# An antibody Fv against a YgiT-type zinc finger protein

The target is a YgiT-type zinc finger protein from a Candidatus Woesearchaeota archaeon.

Target sequence: MKKCYICGKGELKKKIIPYKLYGIEVGKYKGEKCTKCGEVFYSEEEVDRMTKRVKELGLWGLETKTKVTKVGNSLDIRINKKIVEFLNIKQGEEVTIYPESKGKLVITI

Starting Fv, numbered sequentially along its heavy (H:) and light (L:) chains: VH: EVQLVESGGGVVQPGGSLRLSCVASGFHVRVYNMNWVRQAPGKGLEWVAFVRGIVNSKYYAESVRGRFTISRDDSKNTVFLQMDSLRPEDTAIYYCAKEAQESGPDSRGRLFLHWGQGTLVTVSS VL: QSALTQPASVSGSPGQSITISCTGTSSDIGSLKYVSWYRQHPGEAPKAIIFDVSKRPSGISNRFSGSKFGNTASLTISGLQAEDEADYYCAALGNNYEVLFGGGTKVTVL

Backbone model:
């Protein structure tokens, strides 16, 4: 039984752990979870499989920057191709848009 | 055992460049959010930058955006901070910090659980 | 300027309780849902003492407690001891994945 590499006080227990990214379950991966601090440790092989699966799911490169542009008397935000494909957004589709805070805009599809 | 060892600090003139390294052991940097946090002499903490685990996306504080670049070399288990166009206000101890793993409803947000010892950067003429 | 406002200093006598406030002062700070607190002794790296408002990492004394009301988080140190003399920083999530620190509070044990 190995002690946790971070806190030194918990035991590392082998578990199958769901890994999620952007609310999507990427898969389930073998890890060692600390019984005390909750930190999880993965082998390099397992991380390689996570990375490969993230790319297969189209989750790589979704965090992008874009500029607000002006079209007539309105402002537009261009949604890049990867986000369109990931969310399956179609031309003409009605979405709900509202501010969640003064710094955060939410679009519900 | 988890360790973070920063290096690459030193004295540099304004407008100069430095590259900081953070060598990690006991975990894989490519899985965790890895951060640089700085502290000017006698001042408080300022978050500088992080690289997100797995997907490798990068984020910067406004004060350093366009001048600093965070990166990682997964084969060397090392995180870097390339600092260009340095200013006297960049003078600080620079810490490397590992976050708790970001996942699902059990995640702890962005918590800096493990810190290195820091490396001193002095920008003066 | 810091987006999180902390008092510059707080003092107390041994055995007393003290409270350090941390108030969001910017629209860029979202919910204080994930507020964390760090203690820093002179010459040392910071150490996490509270996360998710009120939870303690392993090894942190139950003399440290955290709470939140409205746009203000609070760190309480009960049974104040000489070793509690340090700088204390709150941290919260800003927009765009930023981490924002408060300006820090120097705690003095009288």
């Amino acid at each position: 039984m190995k002690k946790c590499y971070i806190c030194g006080k918990g035991e590392l227990k082998k578990k199958i752990i769901p890994y999620k990214l952007y609310g999507i379950e990427v898969g389930k991966y073998k890890g060692e979870k600390c019984t005390k601090c909750g930190e999880v440790f993965y082998s390099e092989e397992e991380v390689d499989r996570m990375t490969k699966r993230v790319k297969e799911l189209g989750l790589w490169g979704l965090e992008t920057k874009t500029k607000v542009t002006k079209v007539g008397n309105s402002l537009d935000i261009r949604i890049n191709k990867k986000i369109v494909e990931f969310l399956n957004i179609k031309q003409g589709e009605e979405v709900t848009i509202y501010p969640e805070s003064k710094g955060k805009l939410v679009i519900t599809i | 055992e988890v360790q973070l060892v920063e290096s690459g600090g030193g004295v540099v003139q304004p407008g100069g460049s430095l590259r900081l390294s953070c060598v990690a052991s006991g975990f894989h940097v490519r899985v965790y959010n890895m951060n640089w946090v700085r502290q000017a002499p006698g001042k408080g903490l300022e978050w500088v930058a992080f690289v997100r685990g797995i997907v490798n996306s990068k984020y910067y504080a406004e004060s350093v955006r366009g001048r600093f670049t965070i990166s990682r070399d997964d084969s060397k288990n090392t995180v870097f901070l390339q600092m260009d166009s340095l200013r006297p206000e960049d003078t600080a101890i620079y810490y490397c910090a590992k976050e708790a793993q970001e996942s699902g409803p059990d995640s702890r947000g962005r918590l800096f659980l493990h810190w290195g010892q820091g490396t001193l950067v002095t920008v003066s003429s | 300027q810091s987006a999180l406002t902390q008092p510059a200093s707080v003092s107390g006598s041994p055995g007393q309780s003290i409270t350090i406030s941390c108030t969001g002062t910017s629209s860029d700070i979202g919910s204080l849902k994930y507020v964390s607190w760090y203690r820093q002794h002179p010459g040392e790296a910071p150490k996490a003492i509270i996360f998710d408002v009120s939870k303690r990492p392993s090894g942190i004394s139950n003399r440290f407690s955290g709470s939140k009301f409205g746009n203000t988080a609070s760190l309480t140190i009960s049974g104040l001891q000489a070793e509690d003399e340090a700088d204390y920083y709150c941290a919260a999530l800003g927009n765009n994945y930023e981490v924002l620190f408060g300006g820090g509070t120097k705690v003095t044990v009288l």

Every structure and effect here is computed, by comparing predicted interfaces, and none is measured.

## CDR-H2 and its surroundings

Step 1. Does swapping H:Ile54 to Glu and H:Tyr59 to Ala favour or disfavour binding? Prediction: it strongly disfavours binding.

In the parent sequence, H:Ile54 rests against the target's Tyr19, Met50 and Val54, while H:Tyr59 hydrogen-bonds to its Glu63. The variant cannot be placed reliably. Putting a charge on a greasy patch and removing a hydroxyl could each be costly.

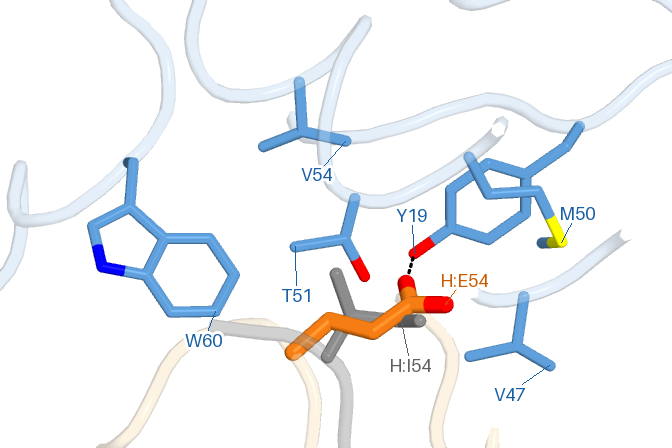
H:Ile54 to Glu near the target's Tyr19, Met50 and Val54, with the old side chain gray, the new one orange and target residues blue. Throughout, dashed lines are the polar contacts of just the one model drawn; the discussion ignores those that don't recur across predictions.

Step 2. Does the H:Val55 to Phe variant bind less well than the parent sequence? Prediction: yes, far less well.

This CDR-H2 valine only grazes the target's Leu21, Tyr22, Val54, Leu59, Trp60 and Glu63. With phenylalanine, no dependable arrangement emerges. The surroundings are mostly hydrophobic, so shape seems a likelier problem than polarity.

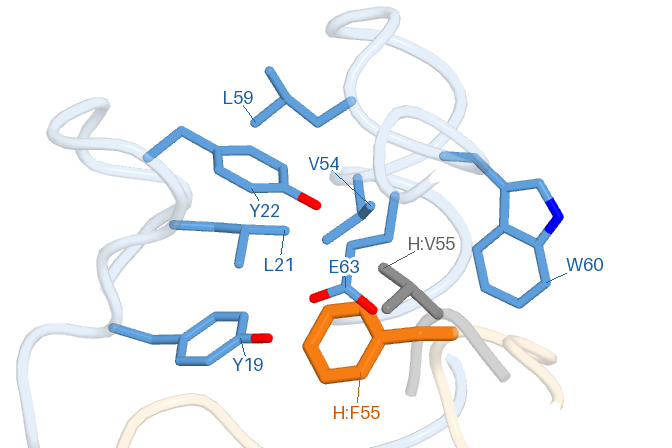
H:Val55 to Phe among the target's Leu21, Tyr22, Leu59 and Trp60.

## The heavy-chain loops along the target's helix and strands

Step 3. How does swapping H:His28 to Arg and H:Arg108 to Tyr change binding? Prediction: it erodes binding.

H:His28, in CDR-H1, lies against the target's Glu44 and hydrogen-bonds to the backbone there and at Tyr42. H:Arg108, in CDR-H3, merely brushes the target's Cys37. The variant's placement is uncertain; histidine has more contacts to lose, but neither swap is isolated.

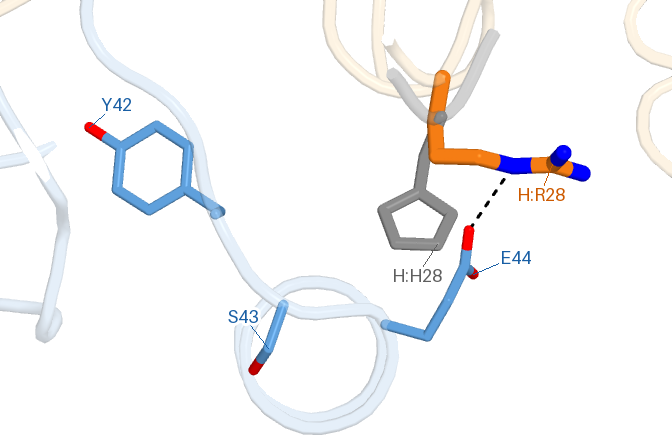
H:His28 to Arg beside the target's Tyr42, Ser43 and Glu44.

Step 4. Would H:Glu99 to Tyr leave the target bound more firmly? Prediction: no, much less firmly.

This CDR-H3 glutamate has no lasting contact with the target, yet the variant finds no reliable binding position. Contacts do not explain this; perhaps the residue helps shape its loop.

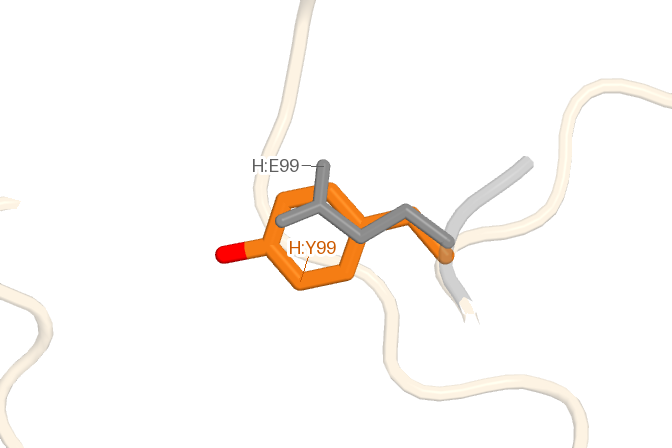
H:Glu99 to Tyr, laid onto the parent's pose, with no target residue near enough to draw.

Step 5. Do H:Arg52 to Lys and H:Val55 to Ala together favour binding or disfavour it? Prediction: they disfavour it heavily.

H:Arg52, in CDR-H2, leans on the target's Glu63 and forms a salt bridge with it. Lysine keeps the charge, whereas alanine shrinks the side chain facing the target's Leu21 and Trp60. The modelled complex is too uncertain to show which matters.

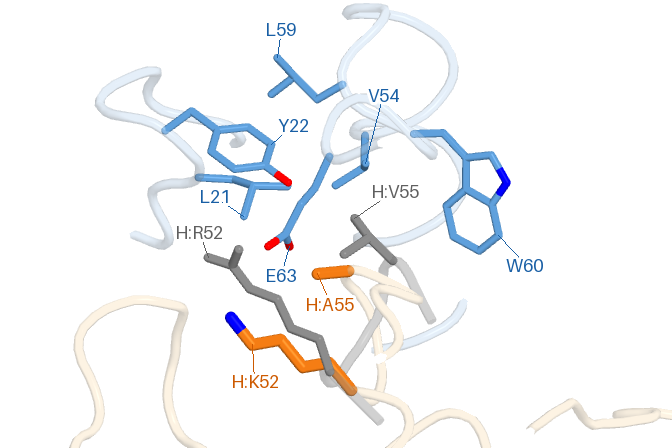
H:Arg52 to Lys and H:Val55 to Ala near the target's Leu21, Trp60 and Glu63.

Step 6. Is binding favoured or disfavoured by H:Arg30 to Tyr with H:Ile54 to Tyr? Prediction: it is strongly disfavoured.

H:Arg30, in CDR-H1, lies along the target's helix, touching Val47 and pairing with Asp48. Tyrosine cannot make that salt bridge, and a second tyrosine may fit poorly where H:Ile54 meets the target's Met50. Without a trustworthy complex, both remain inferences.

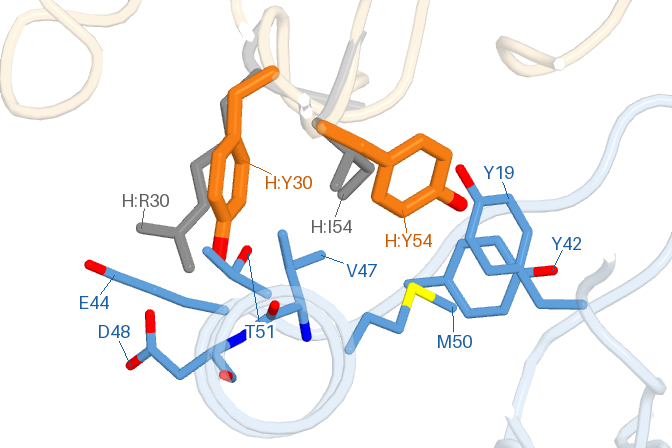
H:Arg30 to Tyr and H:Ile54 to Tyr, laid onto the parent's pose, near the target's Val47, Asp48 and Met50.

Step 7. Does the variant with H:Arg30 to Trp and H:Arg52 to Gln bind less well than the parent sequence? Prediction: yes, by a wide margin.

These arginines pair with the target's Asp48 and Glu63, respectively, and both replacements are neutral. No convincing docking remains, plausibly because those acids lose their positive partners.

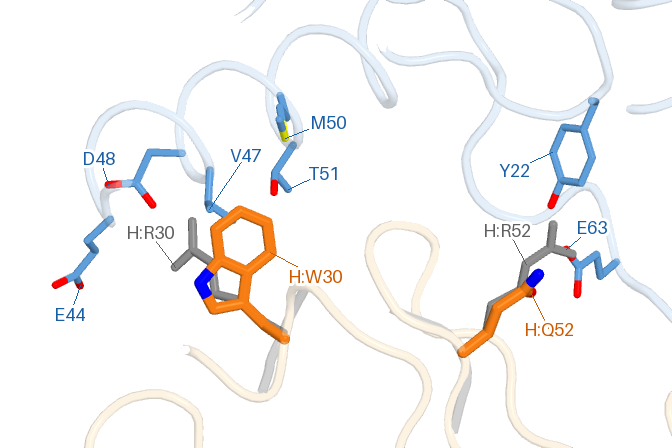
H:Arg30 to Trp and H:Arg52 to Gln, laid onto the parent's pose, near the target's Asp48 and Glu63.

Step 8. What does H:His28 to Tyr do to binding? Prediction: it erodes binding severely.

The variant has no well-defined position on the target. Tyrosine is aromatic too, but its polar group sits farther out, so it probably cannot reproduce histidine's hydrogen bonds to the target's backbone at Tyr42 and Glu44.

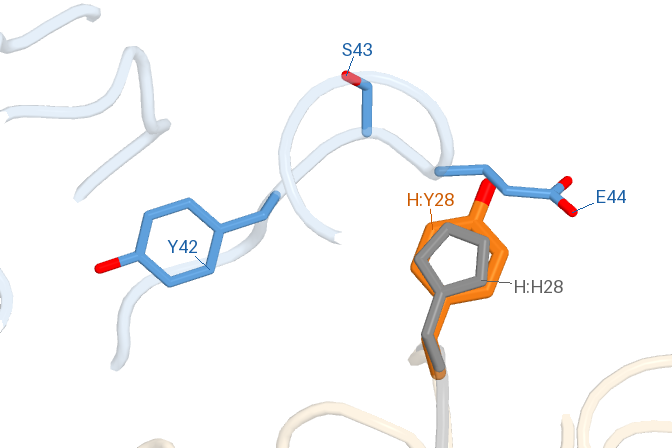
H:His28 to Tyr, laid onto the parent's pose, beside the target's Tyr42, Ser43 and Glu44.

Step 9. Would H:Phe27 to Tyr with H:Ala100 to His hold the target more firmly? Prediction: yes, more firmly.

In CDR-H1, tyrosine keeps phenylalanine's contact with the target's Phe41. In CDR-H3, alanine hardly reaches the target's Glu39, whereas histidine nestles against Gly38 and Glu39 and hydrogen-bonds to Glu39 and the Cys37 backbone. H:Arg52 also shifts its packing from the target's Glu63 to Tyr22. The new polar contacts are a plausible cause, though the swaps are not tested separately. Both enter the parent sequence.

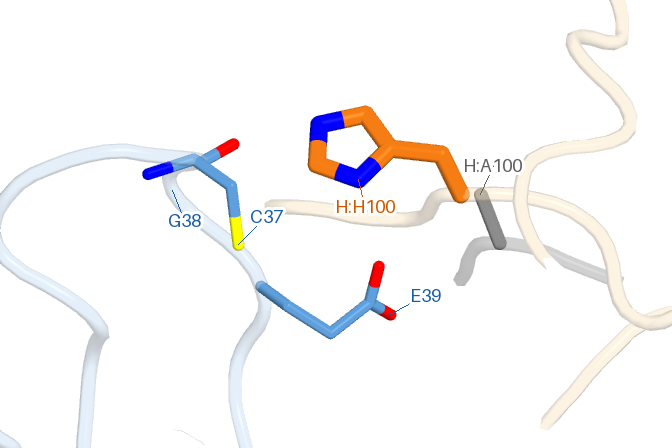
H:Ala100 to His beside the target's Cys37, Gly38 and Glu39.

Step 10. Does H:Gly26 to Ile favour binding or disfavour it? Prediction: it favours binding.

With no side chain, this CDR-H1 glycine only skims the target's Tyr5 and Phe41. Isoleucine settles against Tyr5, and covering that ring apparently outweighs a lost contact between H:Val2 and the target's Ile6. The swap is carried forward.

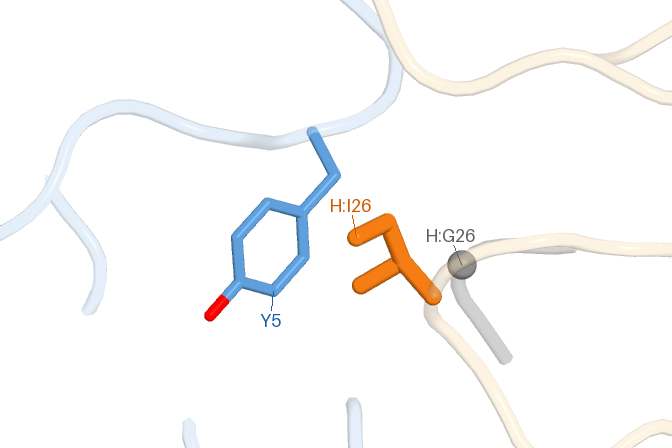
H:Gly26 to Ile beside the target's Tyr5.

## Hydrophobic contacts and backbone hydrogen bonds

Step 11. Does swapping H:Val55 to Leu and H:His114 to Ala favour or disfavour binding? Prediction: it disfavours binding.

By now H:Val55 sits against the target's Leu21 and Trp60; leucine keeps Leu21 but trades Trp60 for Tyr22. At the end of CDR-H3, alanine touches the target's Ile6 as histidine does, and contacts elsewhere come and go. Neither swap is isolated, but alongside steps 2 and 5, this suggests that valine's compact, branched shape suits its site.

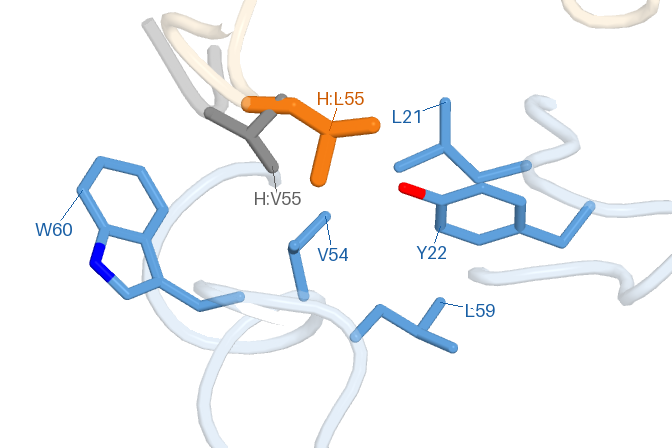
H:Val55 to Leu near the target's Leu21, Tyr22 and Trp60.

Step 12. Does the H:Tyr32 to Leu variant bind less well than the parent sequence? Prediction: yes, less well.

This CDR-H1 tyrosine hydrogen-bonds to the backbone of the target's Val40. Leucine has no hydroxyl and makes no persistent contact. Its neighbours adjust, with H:Ile26 reaching the target's Phe41 and H:Tyr27 bonding to Glu39, but these gains seem not to compensate.

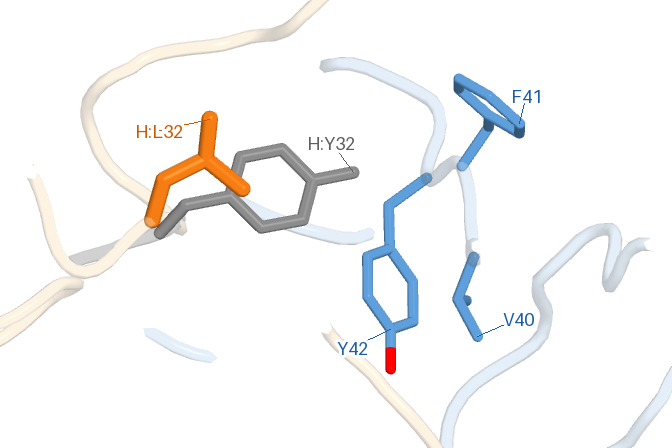
H:Tyr32 to Leu near the target's Val40, Phe41 and Tyr42.

## Charged residues at the interface

Step 13. How does swapping H:Arg30 to Ser and H:Glu102 to Ile change binding? Prediction: it erodes binding sharply.

Serine gives up the salt bridge to the target's Asp48 and scarcely reaches Val47. Position H:102, in CDR-H3, has no steady partner before or after, and H:Asp106 loses a hydrogen bond to the target's Gly23 backbone. Losing arginine is the likelier cause, consistent with steps 6 and 7, though it is never replaced alone.

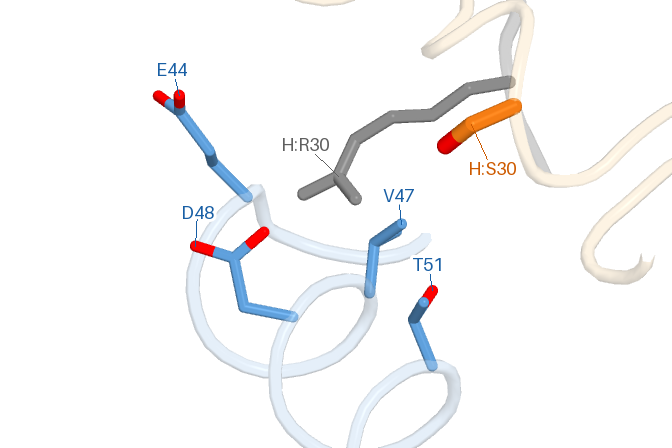
H:Arg30 to Ser near the target's Val47 and Asp48.

Step 14. Would H:Arg52 to Lys with H:Leu113 to Asp leave the target bound more firmly? Prediction: yes, more firmly.

Lysine preserves the salt bridge to the target's Glu63 and packs there instead of on Tyr22. In CDR-H3, leucine rests on the target's Glu39; aspartate touches Ile6 but brings a like charge near Glu39, normally a penalty. H:Gln101 gains a main-chain hydrogen bond with the target's Val40, while L:Ser58 leaves Cys37.

These mixed changes do not fully explain the gain, but both swaps join the parent sequence. Lysine's acceptance here points toward H:Val55 to Ala as the trouble in step 5, although the backgrounds differ.

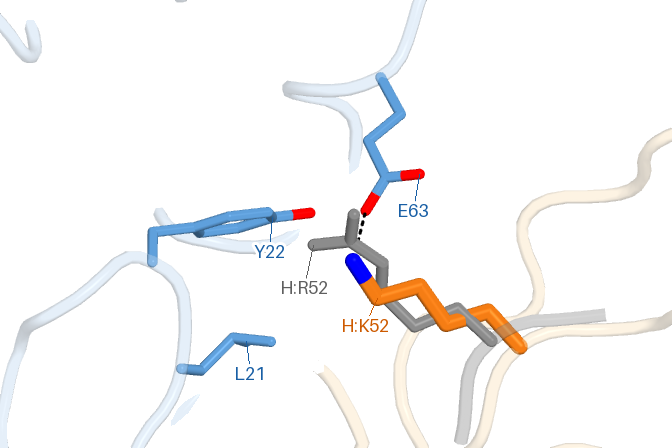
H:Arg52 to Lys near the target's Tyr22 and Glu63.

Step 15. Does H:Asp106 to Gly favour binding or disfavour it? Prediction: neither, it seems.

This CDR-H3 aspartate hydrogen-bonds to the backbone of the target's Tyr22, while glycine makes no regular contact. That bond appears dispensable, perhaps because water can replace it. The parent sequence keeps aspartate.

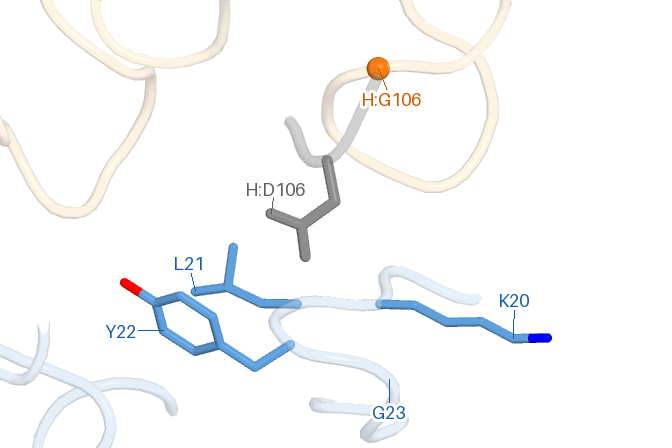
H:Asp106 to Gly near the target's Tyr22 and Gly23.

## Polar side chains in the heavy-chain loops

Step 16. Is binding favoured or disfavoured by H:Ser57 to Asn with H:Gln101 to Trp? Prediction: it is strongly disfavoured.

H:Ser57, in CDR-H2, touches and hydrogen-bonds to the target's Glu63. H:Gln101 uses its backbone to bond with the target's Glu39 and Val40. The variant cannot be docked with confidence. Tryptophan's bulk might displace that backbone, or asparagine might misalign the bond to Glu63.

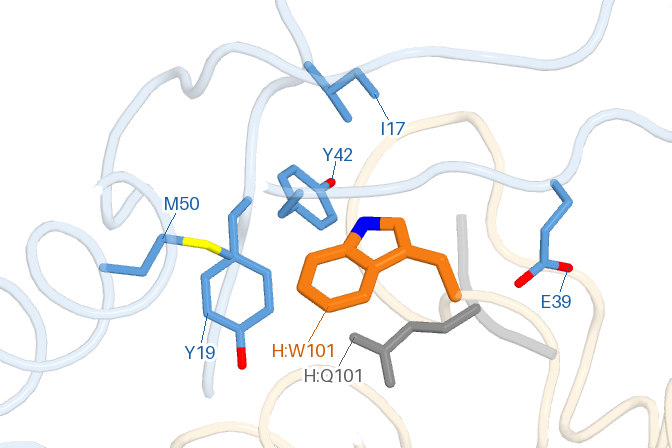
H:Gln101 to Trp near the target's Tyr19, Glu39 and Tyr42.

Step 17. Does the H:His28 to Met variant bind less well than the parent sequence? Prediction: yes, far less well.

Histidine now lies against the target's Ser43 and Glu44 and hydrogen-bonds to the Glu44 backbone. Methionine holds none of these contacts. The losses spread: H:Tyr27 leaves the target's Phe41, H:Ile54 leaves Val54, and H:Gln101 loses its bond to Val40. Together with the arginine and tyrosine variants, this suggests that a compact, hydrogen-bonding ring here helps position the wider interface.

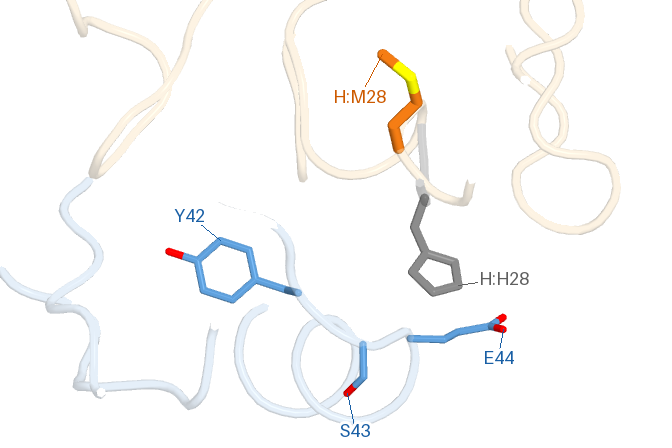
H:His28 to Met beside the target's Tyr42, Ser43 and Glu44.

## The resulting design

The best design comes from step 14 and carries H:Gly26 to Ile, H:Phe27 to Tyr, H:Arg52 to Lys, H:Ala100 to His and H:Leu113 to Asp. Its interface is modelled with confidence, and it is predicted to bind far better than the starting Fv.

Its sequence: VH: EVQLVESGGGVVQPGGSLRLSCVASIYHVRVYNMNWVRQAPGKGLEWVAFVKGIVNSKYYAESVRGRFTISRDDSKNTVFLQMDSLRPEDTAIYYCAKEHQESGPDSRGRLFDHWGQGTLVTVSS VL: QSALTQPASVSGSPGQSITISCTGTSSDIGSLKYVSWYRQHPGEAPKAIIFDVSKRPSGISNRFSGSKFGNTASLTISGLQAEDEADYYCAALGNNYEVLFGGGTKVTVL

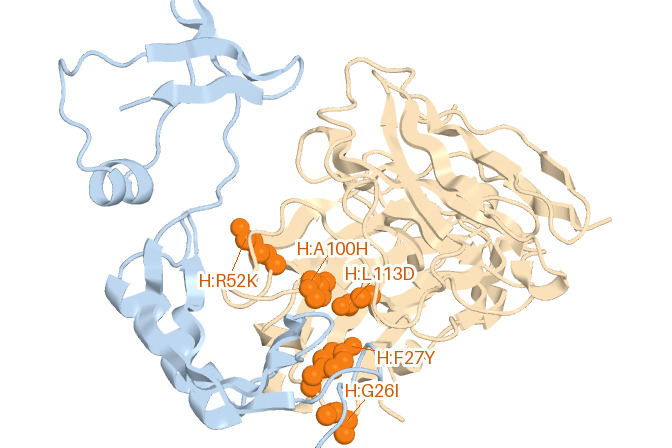
The whole final complex, with the target pale blue, the binder pale orange and side chains that differ from the start as orange spheres.

## What this target wants

The predictions favour a heavy chain that meets the target's acids with positive charge: H:Arg30 at Asp48, H:Lys52 at Glu63 and H:Lys98 at Glu39. H:Ser57 and H:Tyr59 add hydroxyls around Glu63. The light chain makes only sparse contacts, such as L:Asn95 on the target's Gly103.

They also favour precise hydrogen bonds to the target's backbone from Cys37 to Glu44, supplied by H:His28, H:Tyr32, H:His100 and the main chain of H:Gln101. Single swaps make the clearest case for H:His28 and H:Tyr32. Hydrophobic patches suit closely fitted side chains: H:Ile26 on the target's Tyr5, an aromatic H:27 on Phe41, H:Ile54 on Tyr19 and Val54, and H:Val55 near Leu21 and Trp60.

The predictions argue against neutralising H:30 or H:52, resizing H:55, or putting charge or a large ring at H:54, though much of that evidence comes from paired swaps. Contacts alone are an incomplete guide: H:Asp106 can give up its hydrogen bond at no apparent cost, while tyrosine in place of H:Glu99, which has no steady target contact, is predicted to weaken binding greatly.